User: How can an antibody grip a surface that mixes charged side chains with small polar and hydrophobic ones? My target is a two-component system response regulator from the Terrabacteria group.

Target sequence: MNDPTRGLVHVALVDDHRLFREGLATLLSTVPTMRVVAHAARPSDVLDSPEARAIDVLLLDVELDGPPARTTIAALRRTHPAIAVVILTMHRDAVLQRSLLEAGARDFLTKDTPFQELCARIAAAADPRSSPPSLRSAPPGAARTTLSPREQEVLRLVAAALTNTEIAAELHIAPGTAKRHVFNIFRKLDVSSRIAAVDSARRLGILR

Starting antibody Fv: VH: EVTLKESGPALVKPTQTLTLTCTFSGFSSSTIILELGWIRQPPGKALEWLANIYVNDDKVYNPSLKNRLTISKDTSKNQVVLTMTNMDPVDTATYYCARYEFLLLDVWGQGTMVTVSS VL: DIQMTQSPSSLSASVGDRVTITCLASEDIKNLLAWYQQKPGKAPKLLIYAASSLQSGVPSRFSGSGSGTDYTLTISSLQPEDFATYYCQQQRKYPETFGGGTKVEIK

Folding the sequences together gives this model.
Amino acid sequence: MNDPTRGLVHVALVDDHRLFREGLATLLSTVPTMRVVAHAARPSDVLDSPEARAIDVLLLDVELDGPPARTTIAALRRTHPAIAVVILTMHRDAVLQRSLLEAGARDFLTKDTPFQELCARIAAAADPRSSPPSLRSAPPGAARTTLSPREQEVLRLVAAALTNTEIAAELHIAPGTAKRHVFNIFRKLDVSSRIAAVDSARRLGILR
Amino acid sequence: EVTLKESGPALVKPTQTLTLTCTFSGFSSSTIILELGWIRQPPGKALEWLANIYVNDDKVYNPSLKNRLTISKDTSKNQVVLTMTNMDPVDTATYYCARYEFLLLDVWGQGTMVTVSS
Amino acid sequence: DIQMTQSPSSLSASVGDRVTITCLASEDIKNLLAWYQQKPGKAPKLLIYAASSLQSGVPSRFSGSGSGTDYTLTISSLQPEDFATYYCQQQRKYPETFGGGTKVEIK
């Protein structure tokens, strides 16, 4: 590793698990192409500091106290559009992954990702001309069974045990429209009950 | 409370190889020094970065000097060694070792003056 | 390589004066700039990192500002112990280059 002409990527970490956060910051500090700018338990401790302007890549844990990760990503896109957000989470969840990538996250990784792969994905996220593997394409078939944004909202309410009438009230739509969404979800998942729909969606990674 | 001290010859003849040692002490641990660098300063001139070594034995060299520099460590002695070949009078400088902690290049040795002359 | 142009190369000021030193980078360094103080015969001492973050133990009369390519170190009320040479350093890209220095002399 003797090529200083390779870019130097400045990384920040936000994760409320102290040992993981401090251990990962230490490991990243051994990589010549990277330097840790800041690490903290809460997004505001990094983003409201002068160091925020120096960040190329933010590794953001999903299950933080405070606002949902989607809200944090949306705020970052407005205030620090040059920061590439890479989600680093304990959970394999394809619905969450799609939601956060749609909100503007550059990549989505699990915490069991091998360290060499994590470093490669951080470097790719920092390059505006590079497209991380999770963004280039959805797997064939899985992408084709993807529910619409409205259908995903309805499915979450089905998983929360709301009736079609309650779903309609929550979404400010007609009860017949809610019923049609539930029917379309069942058809797309090839199931015939609400319990089966939720189970199928979890197996497919559409639901947490 | 990490401290760094450079040691090596004060005088080197042209074409000779310079060997400098940085010895570190403080709270003992093999992981105390994650990244250590060498920086030099010719008399009355700006600082120039030379090389870094990392705890995992990765290394980065200034490309203008890459073919002349070798950096290594001996964790059993708490030492980092810089070797610079084919010394020339223009390499006359004070040589520092320094530690990075993330962005912070916050701990420097006192420096050692090396004069290259016939 | 990123070139760092530091100005002035020297200045004279009285105790109590406000002193301003500038550093211009040849390209955007995204606030990855450090300021150092060096007294004769001594190693550099870190004052400011990330353009504006004050290092622990550094007096509050020192401050850093700027963005993009233009950065400034300010000493709000110069003290006798501030007689020194000051350097900036960019940490955006290897090689991490230094400015040419500003010698602050007390009248």

Reply: Covering such a surface displaces water, which pays off over hydrophobic groups but is costly for charges left without a partner. The structures here are computed, and each outcome reflects a prediction about the interface, not a measured affinity. Numbering runs sequentially along each chain. Every variant is compared with the current lead, initially your starting Fv.

User: What does light E96Y do?

Reply: Light E96Y ranks lower. The glutamate, in CDR-L3, forms a salt bridge with target R35, while the tyrosine variant has no reliably modelled pose. Replacing a negative charge with a bulky neutral ring probably deprives that arginine of a partner.

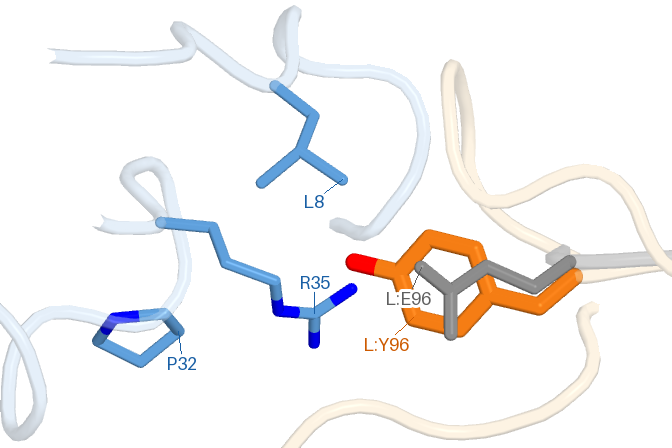
Light E96Y is overlaid on the lead's pose, with the old side chain gray, the new one orange and target L8, P32 and R35 blue. In every panel, a dashed line is a polar contact in that particular model; some don't hold up in repeat predictions, and the text doesn't count them.

User: How about heavy Y54R?

Reply: Predicted affinity falls with heavy Y54R. This CDR-H2 tyrosine rests against target T30 and P32, and the arginine cannot be placed with confidence. An aromatic face often sits well on proline, a fit that a flexible, charged side chain may struggle to reproduce.

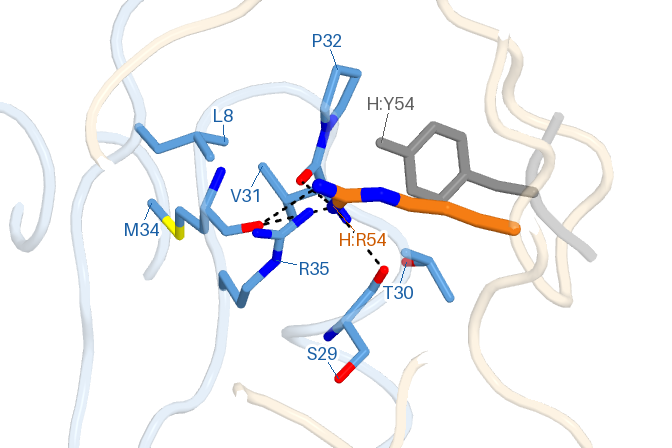
Heavy Y54R is shown with nearby target residues, including T30, P32 and R35.

User: And light L32F?

Reply: Light L32F is predicted to bind worse. The CDR-L1 leucine nestles against target H10 and A54. Phenylalanine is also hydrophobic, but its larger, flat ring may not suit that space. Its contacts are uncertain, so crowding is only an inference.

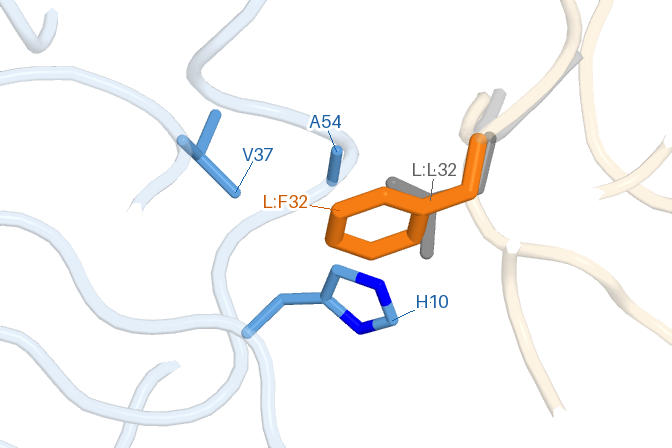
Light L32F is overlaid on the lead's pose beside target H10, V37 and A54.

User: What happens with light Y49R?

Reply: The light Y49R variant ranks lower. This framework tyrosine only grazes target E51. Arginine could in principle pair with that glutamate, but no dependable pose supports such a bridge, and the faint original contact does little to explain the result.

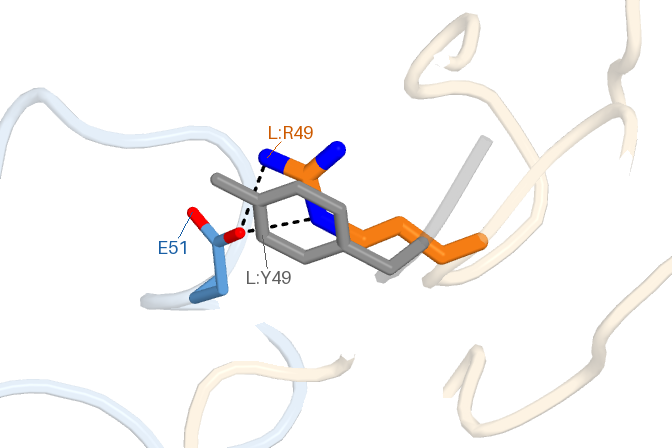
Light Y49R appears beside target E51.

User: How does heavy V55N fare?

Reply: With heavy V55N, predicted affinity falls. The CDR-H2 valine lies against target T30, while the asparagine's placement is unresolved. Threonine has a methyl group as well as a hydroxyl, and valine may cover that nonpolar part better than an amide does.

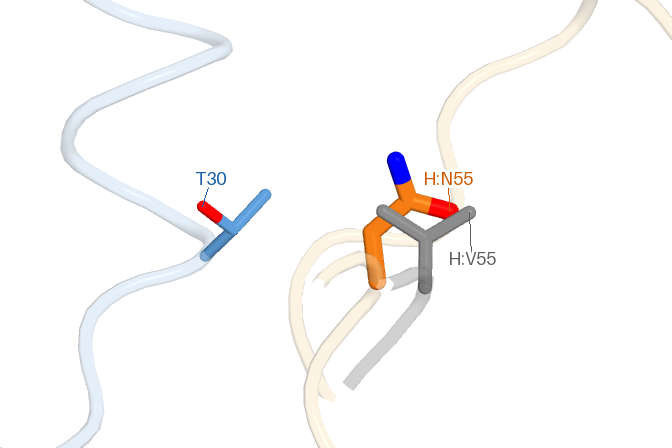
Heavy V55N is superimposed on the lead's pose next to target T30.

User: What about heavy F102A?

Reply: Heavy F102A ranks below the current lead. From CDR-H3, the phenylalanine spans target A25, S29, V36 and H39. The variant gives no trustworthy pose, and alanine's methyl group is presumably too small to cover the same patch.

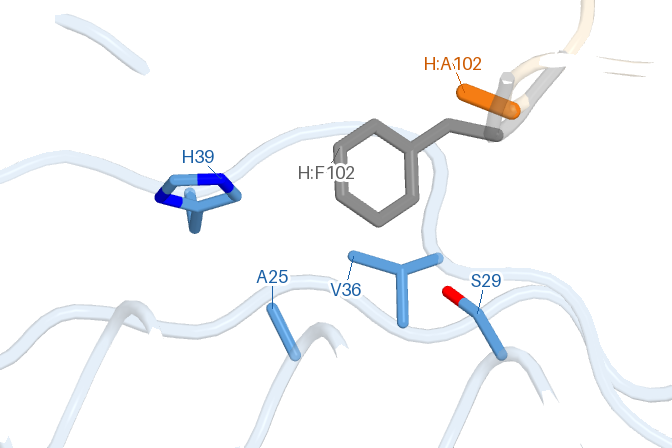
Heavy F102A is drawn with target A25, S29, V36 and H39.

User: What does heavy Y54V give?

Reply: Heavy Y54V is predicted to bind worse. No well-defined contact replaces the tyrosine's packing on target T30 and P32. Since both a long charged residue and a short hydrophobic one lose here, the position seems to prefer the broad tyrosine ring.

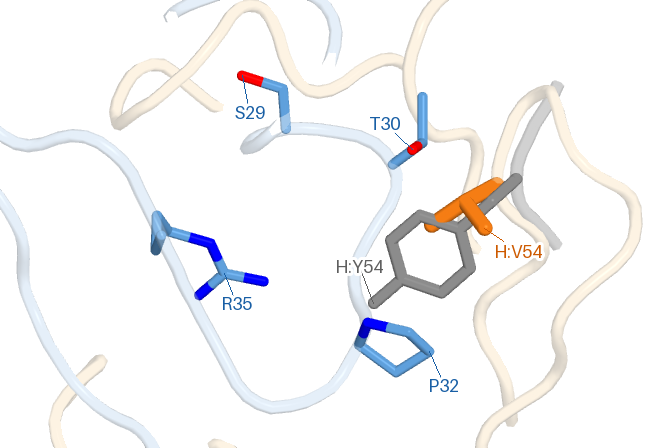
Heavy Y54V is overlaid on the lead's pose near target S29, T30, P32 and R35.

User: And light S53N?

Reply: Predicted affinity falls for light S53N. The CDR-L2 serine forms a hydrogen bond with target E51. Asparagine can donate hydrogen bonds too, but its extra length and different geometry may spoil this one. Where it actually sits remains unclear.

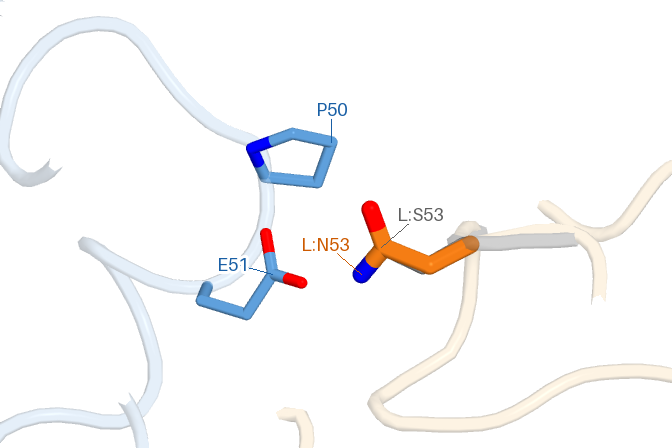
Light S53N is set on the lead's pose beside target P50 and E51.

User: How does light Y49A compare?

Reply: Light Y49A ranks lower. As with arginine, the pose is uncertain, and the tyrosine's glancing contact with target E51 hardly accounts for the loss. Both results would fit a role for the ring in supporting neighbouring antibody loops, though that is conjecture.

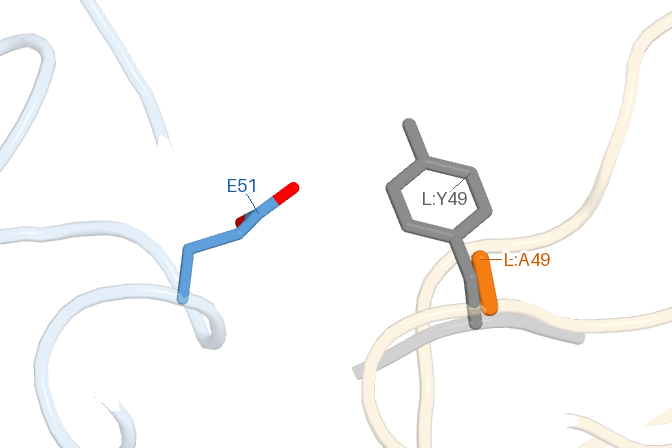
Light Y49A is overlaid on the lead's pose with target E51.

User: What is the effect of heavy E35D?

Reply: The heavy E35D variant is predicted to bind worse. This CDR-H1 glutamate, like light E96, makes a salt bridge with target R35. Aspartate keeps the charge but is one methylene shorter, so reach may matter, although there is no reliable pose to confirm it.

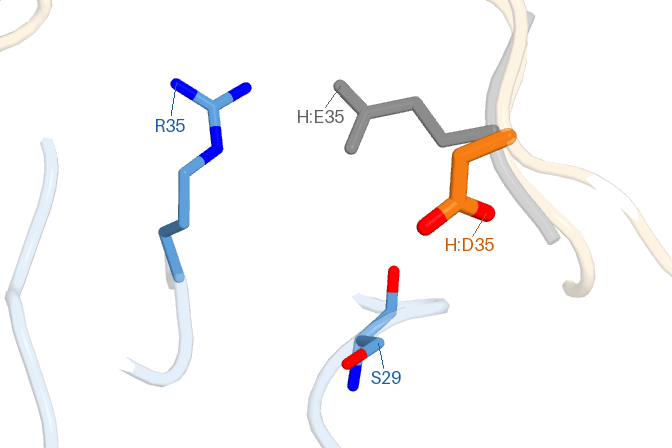
Heavy E35D is superimposed on the lead's pose near target S29 and R35.

User: How about heavy N56H?

Reply: Heavy N56H ranks far higher and becomes the current lead. The CDR-H2 asparagine touches target T30 and hydrogen-bonds to its backbone. Histidine keeps the packing without the hydrogen bond. Its ring may cover the threonine more effectively, but the contacts alone do not explain so large a gain.

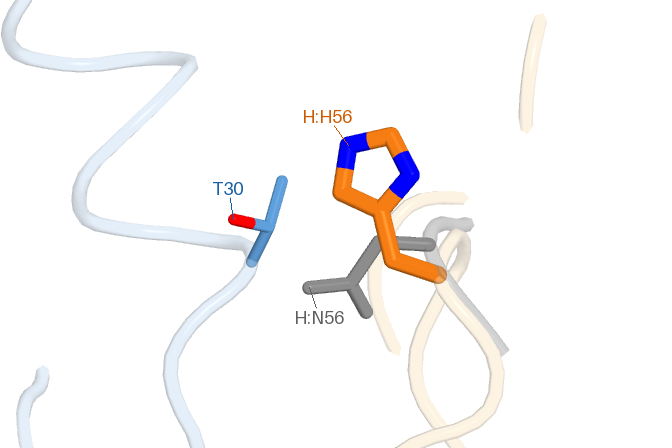
Heavy N56H is shown beside target T30.

User: What does heavy L103Y do on that background?

Reply: Predicted affinity falls sharply with heavy L103Y. In the current lead, this CDR-H3 leucine leans on target R35, whereas the tyrosine has no convincing placement. The larger ring may be hard to accommodate in the interface as this lead arranges it.

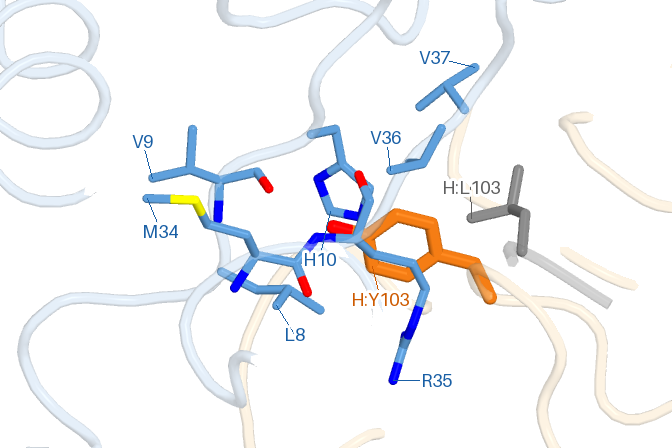
Heavy L103Y is overlaid on the lead's pose among target residues including H10, R35, V36 and V37.

User: And heavy L103W?

Reply: Heavy L103W ranks far lower. The leucine's contact with target R35 again gives way to an uncertain pose. Tryptophan is bulkier still, so it may meet a similar problem of fit on this background. The current lead keeps leucine.

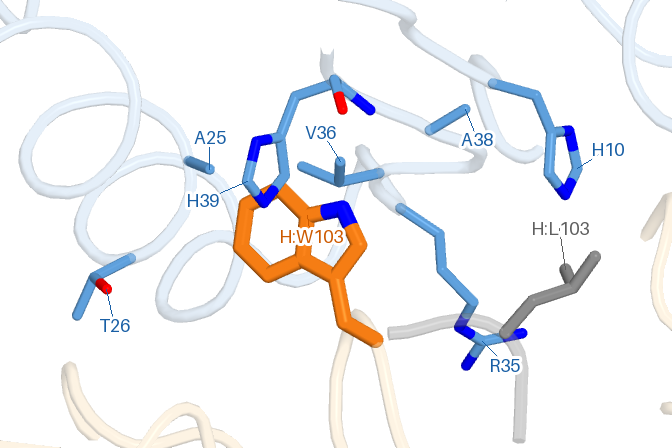
Heavy L103W is set on the lead's pose among target residues including H10, R35, V36 and H39.

User: What happens with light Y94L?

Reply: Light Y94L is predicted to bind better, and it joins heavy N56H in the current lead. The CDR-L3 tyrosine contacts target L8 and hydrogen-bonds to the backbone of target P32. Leucine gives up that bond and lies against target P4 and L8. A smaller aliphatic side chain plausibly suits these nonpolar neighbours well enough to outweigh the lost bond.

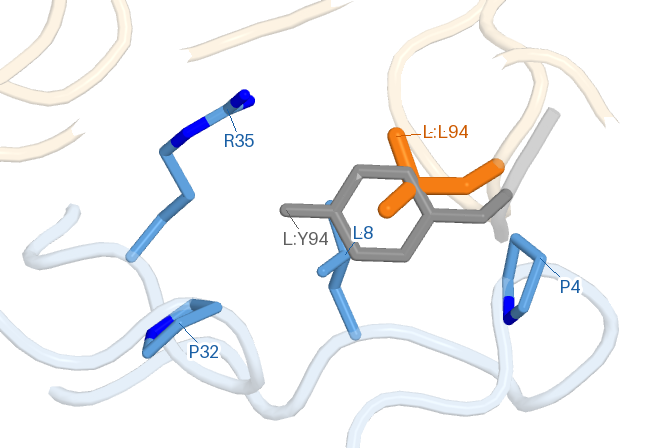
Light Y94L is drawn with target P4, L8, P32 and R35.

User: How does heavy E35S fare?

Reply: Heavy E35S is predicted to bind far worse. Serine cannot make the glutamate's salt bridge with target R35, and its own contacts are unresolved. Together with the aspartate result, this suggests that the position needs both negative charge and sufficient length.

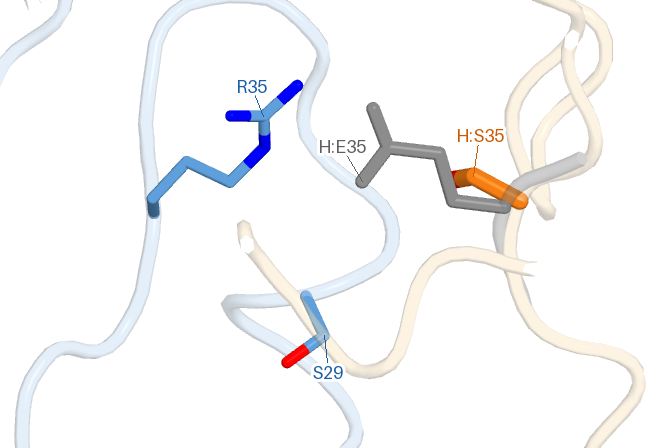
Heavy E35S is overlaid on the lead's pose beside target S29 and R35.

User: What about heavy Y100E?

Reply: With heavy Y100E, predicted affinity falls steeply. The CDR-H3 tyrosine sits against target R35, and the glutamate variant yields no dependable pose. That arginine already pairs with heavy E35 and light E96, so another carboxylate may crowd like charges together while removing useful aromatic packing.

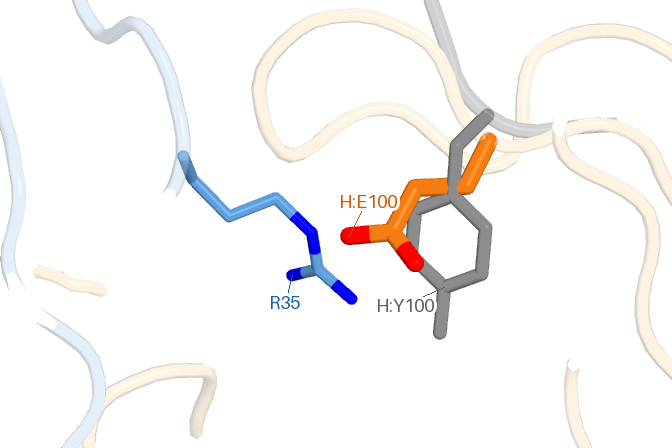
Heavy Y100E is superimposed on the lead's pose next to target R35.

User: What does heavy L103Y do in the current lead?

Reply: Here heavy L103Y ranks higher and is carried forward. The leucine in this lead contacts target V37, while tyrosine reaches both V37 and R35. Elsewhere, light R92 gains a hydrogen bond to target H10, and light Y49 and S53 lose their contacts with target E51.

The same mutation ranks far lower without light Y94L, the only difference between the two backgrounds. Perhaps the smaller light-chain residue lets the interface shift enough to accept the ring.

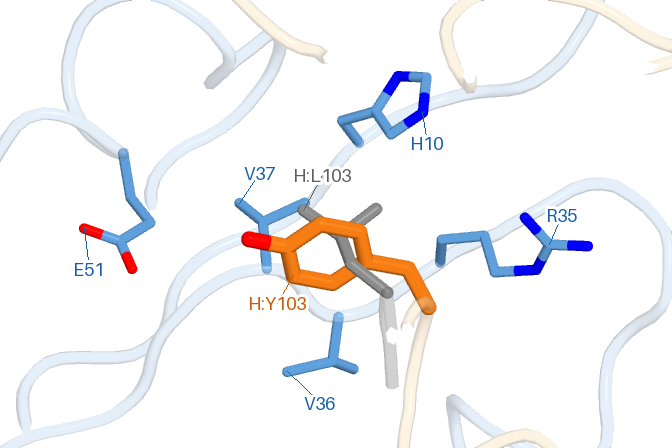
Heavy L103Y appears with target H10, R35, V36, V37 and E51.

User: Which design is best overall?

Reply: The variant combining heavy N56H, heavy L103Y and light Y94L ranks highest, far above the start, and its interface is confidently modelled.

Its sequence: VH: EVTLKESGPALVKPTQTLTLTCTFSGFSSSTIILELGWIRQPPGKALEWLANIYVHDDKVYNPSLKNRLTISKDTSKNQVVLTMTNMDPVDTATYYCARYEFYLLDVWGQGTMVTVSS VL: DIQMTQSPSSLSASVGDRVTITCLASEDIKNLLAWYQQKPGKAPKLLIYAASSLQSGVPSRFSGSGSGTDYTLTISSLQPEDFATYYCQQQRKLPETFGGGTKVEIK

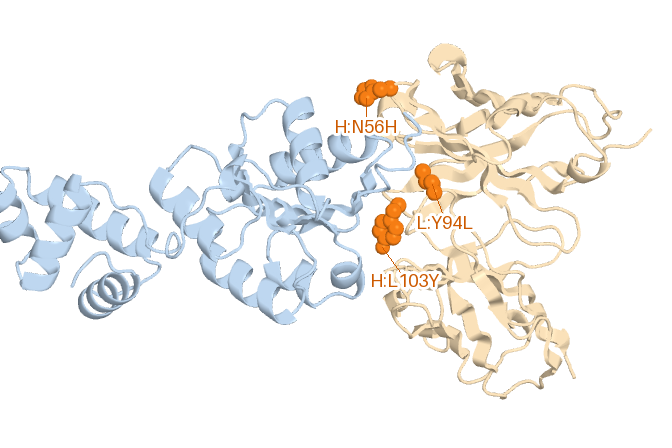
The whole final complex shows the target in pale blue and the antibody in pale orange, with side chains that differ from the start as orange spheres.

User: So what does this target want from a binder?

Reply: The predictions favor surrounding target R35 with glutamates at heavy 35 and light 96 and a tyrosine at heavy 100. They also favor aromatic packing, with heavy F102 across target A25, S29, V36 and H39, and heavy Y54 on target T30 and P32. Heavy V55 and H56 complete the cover over target T30.

On the light chain, leucine is preferred at 32, against target H10 and A54, and at 94, against target L8. With light L94 present, tyrosine is favored at heavy 103, over target R35 and V37. Light R92 adds a modelled salt bridge to target D56, though no variant tests it.

The predictions argue against shortening or neutralizing the glutamates that pair with target R35, adding an acid at heavy 100, removing the rings at heavy 54 and 102, or placing a large aromatic at heavy 103 while light 94 is tyrosine. Light Y49 and S53 also merit caution, since their replacements rank lower on the starting background, even though their contacts are absent from the final model.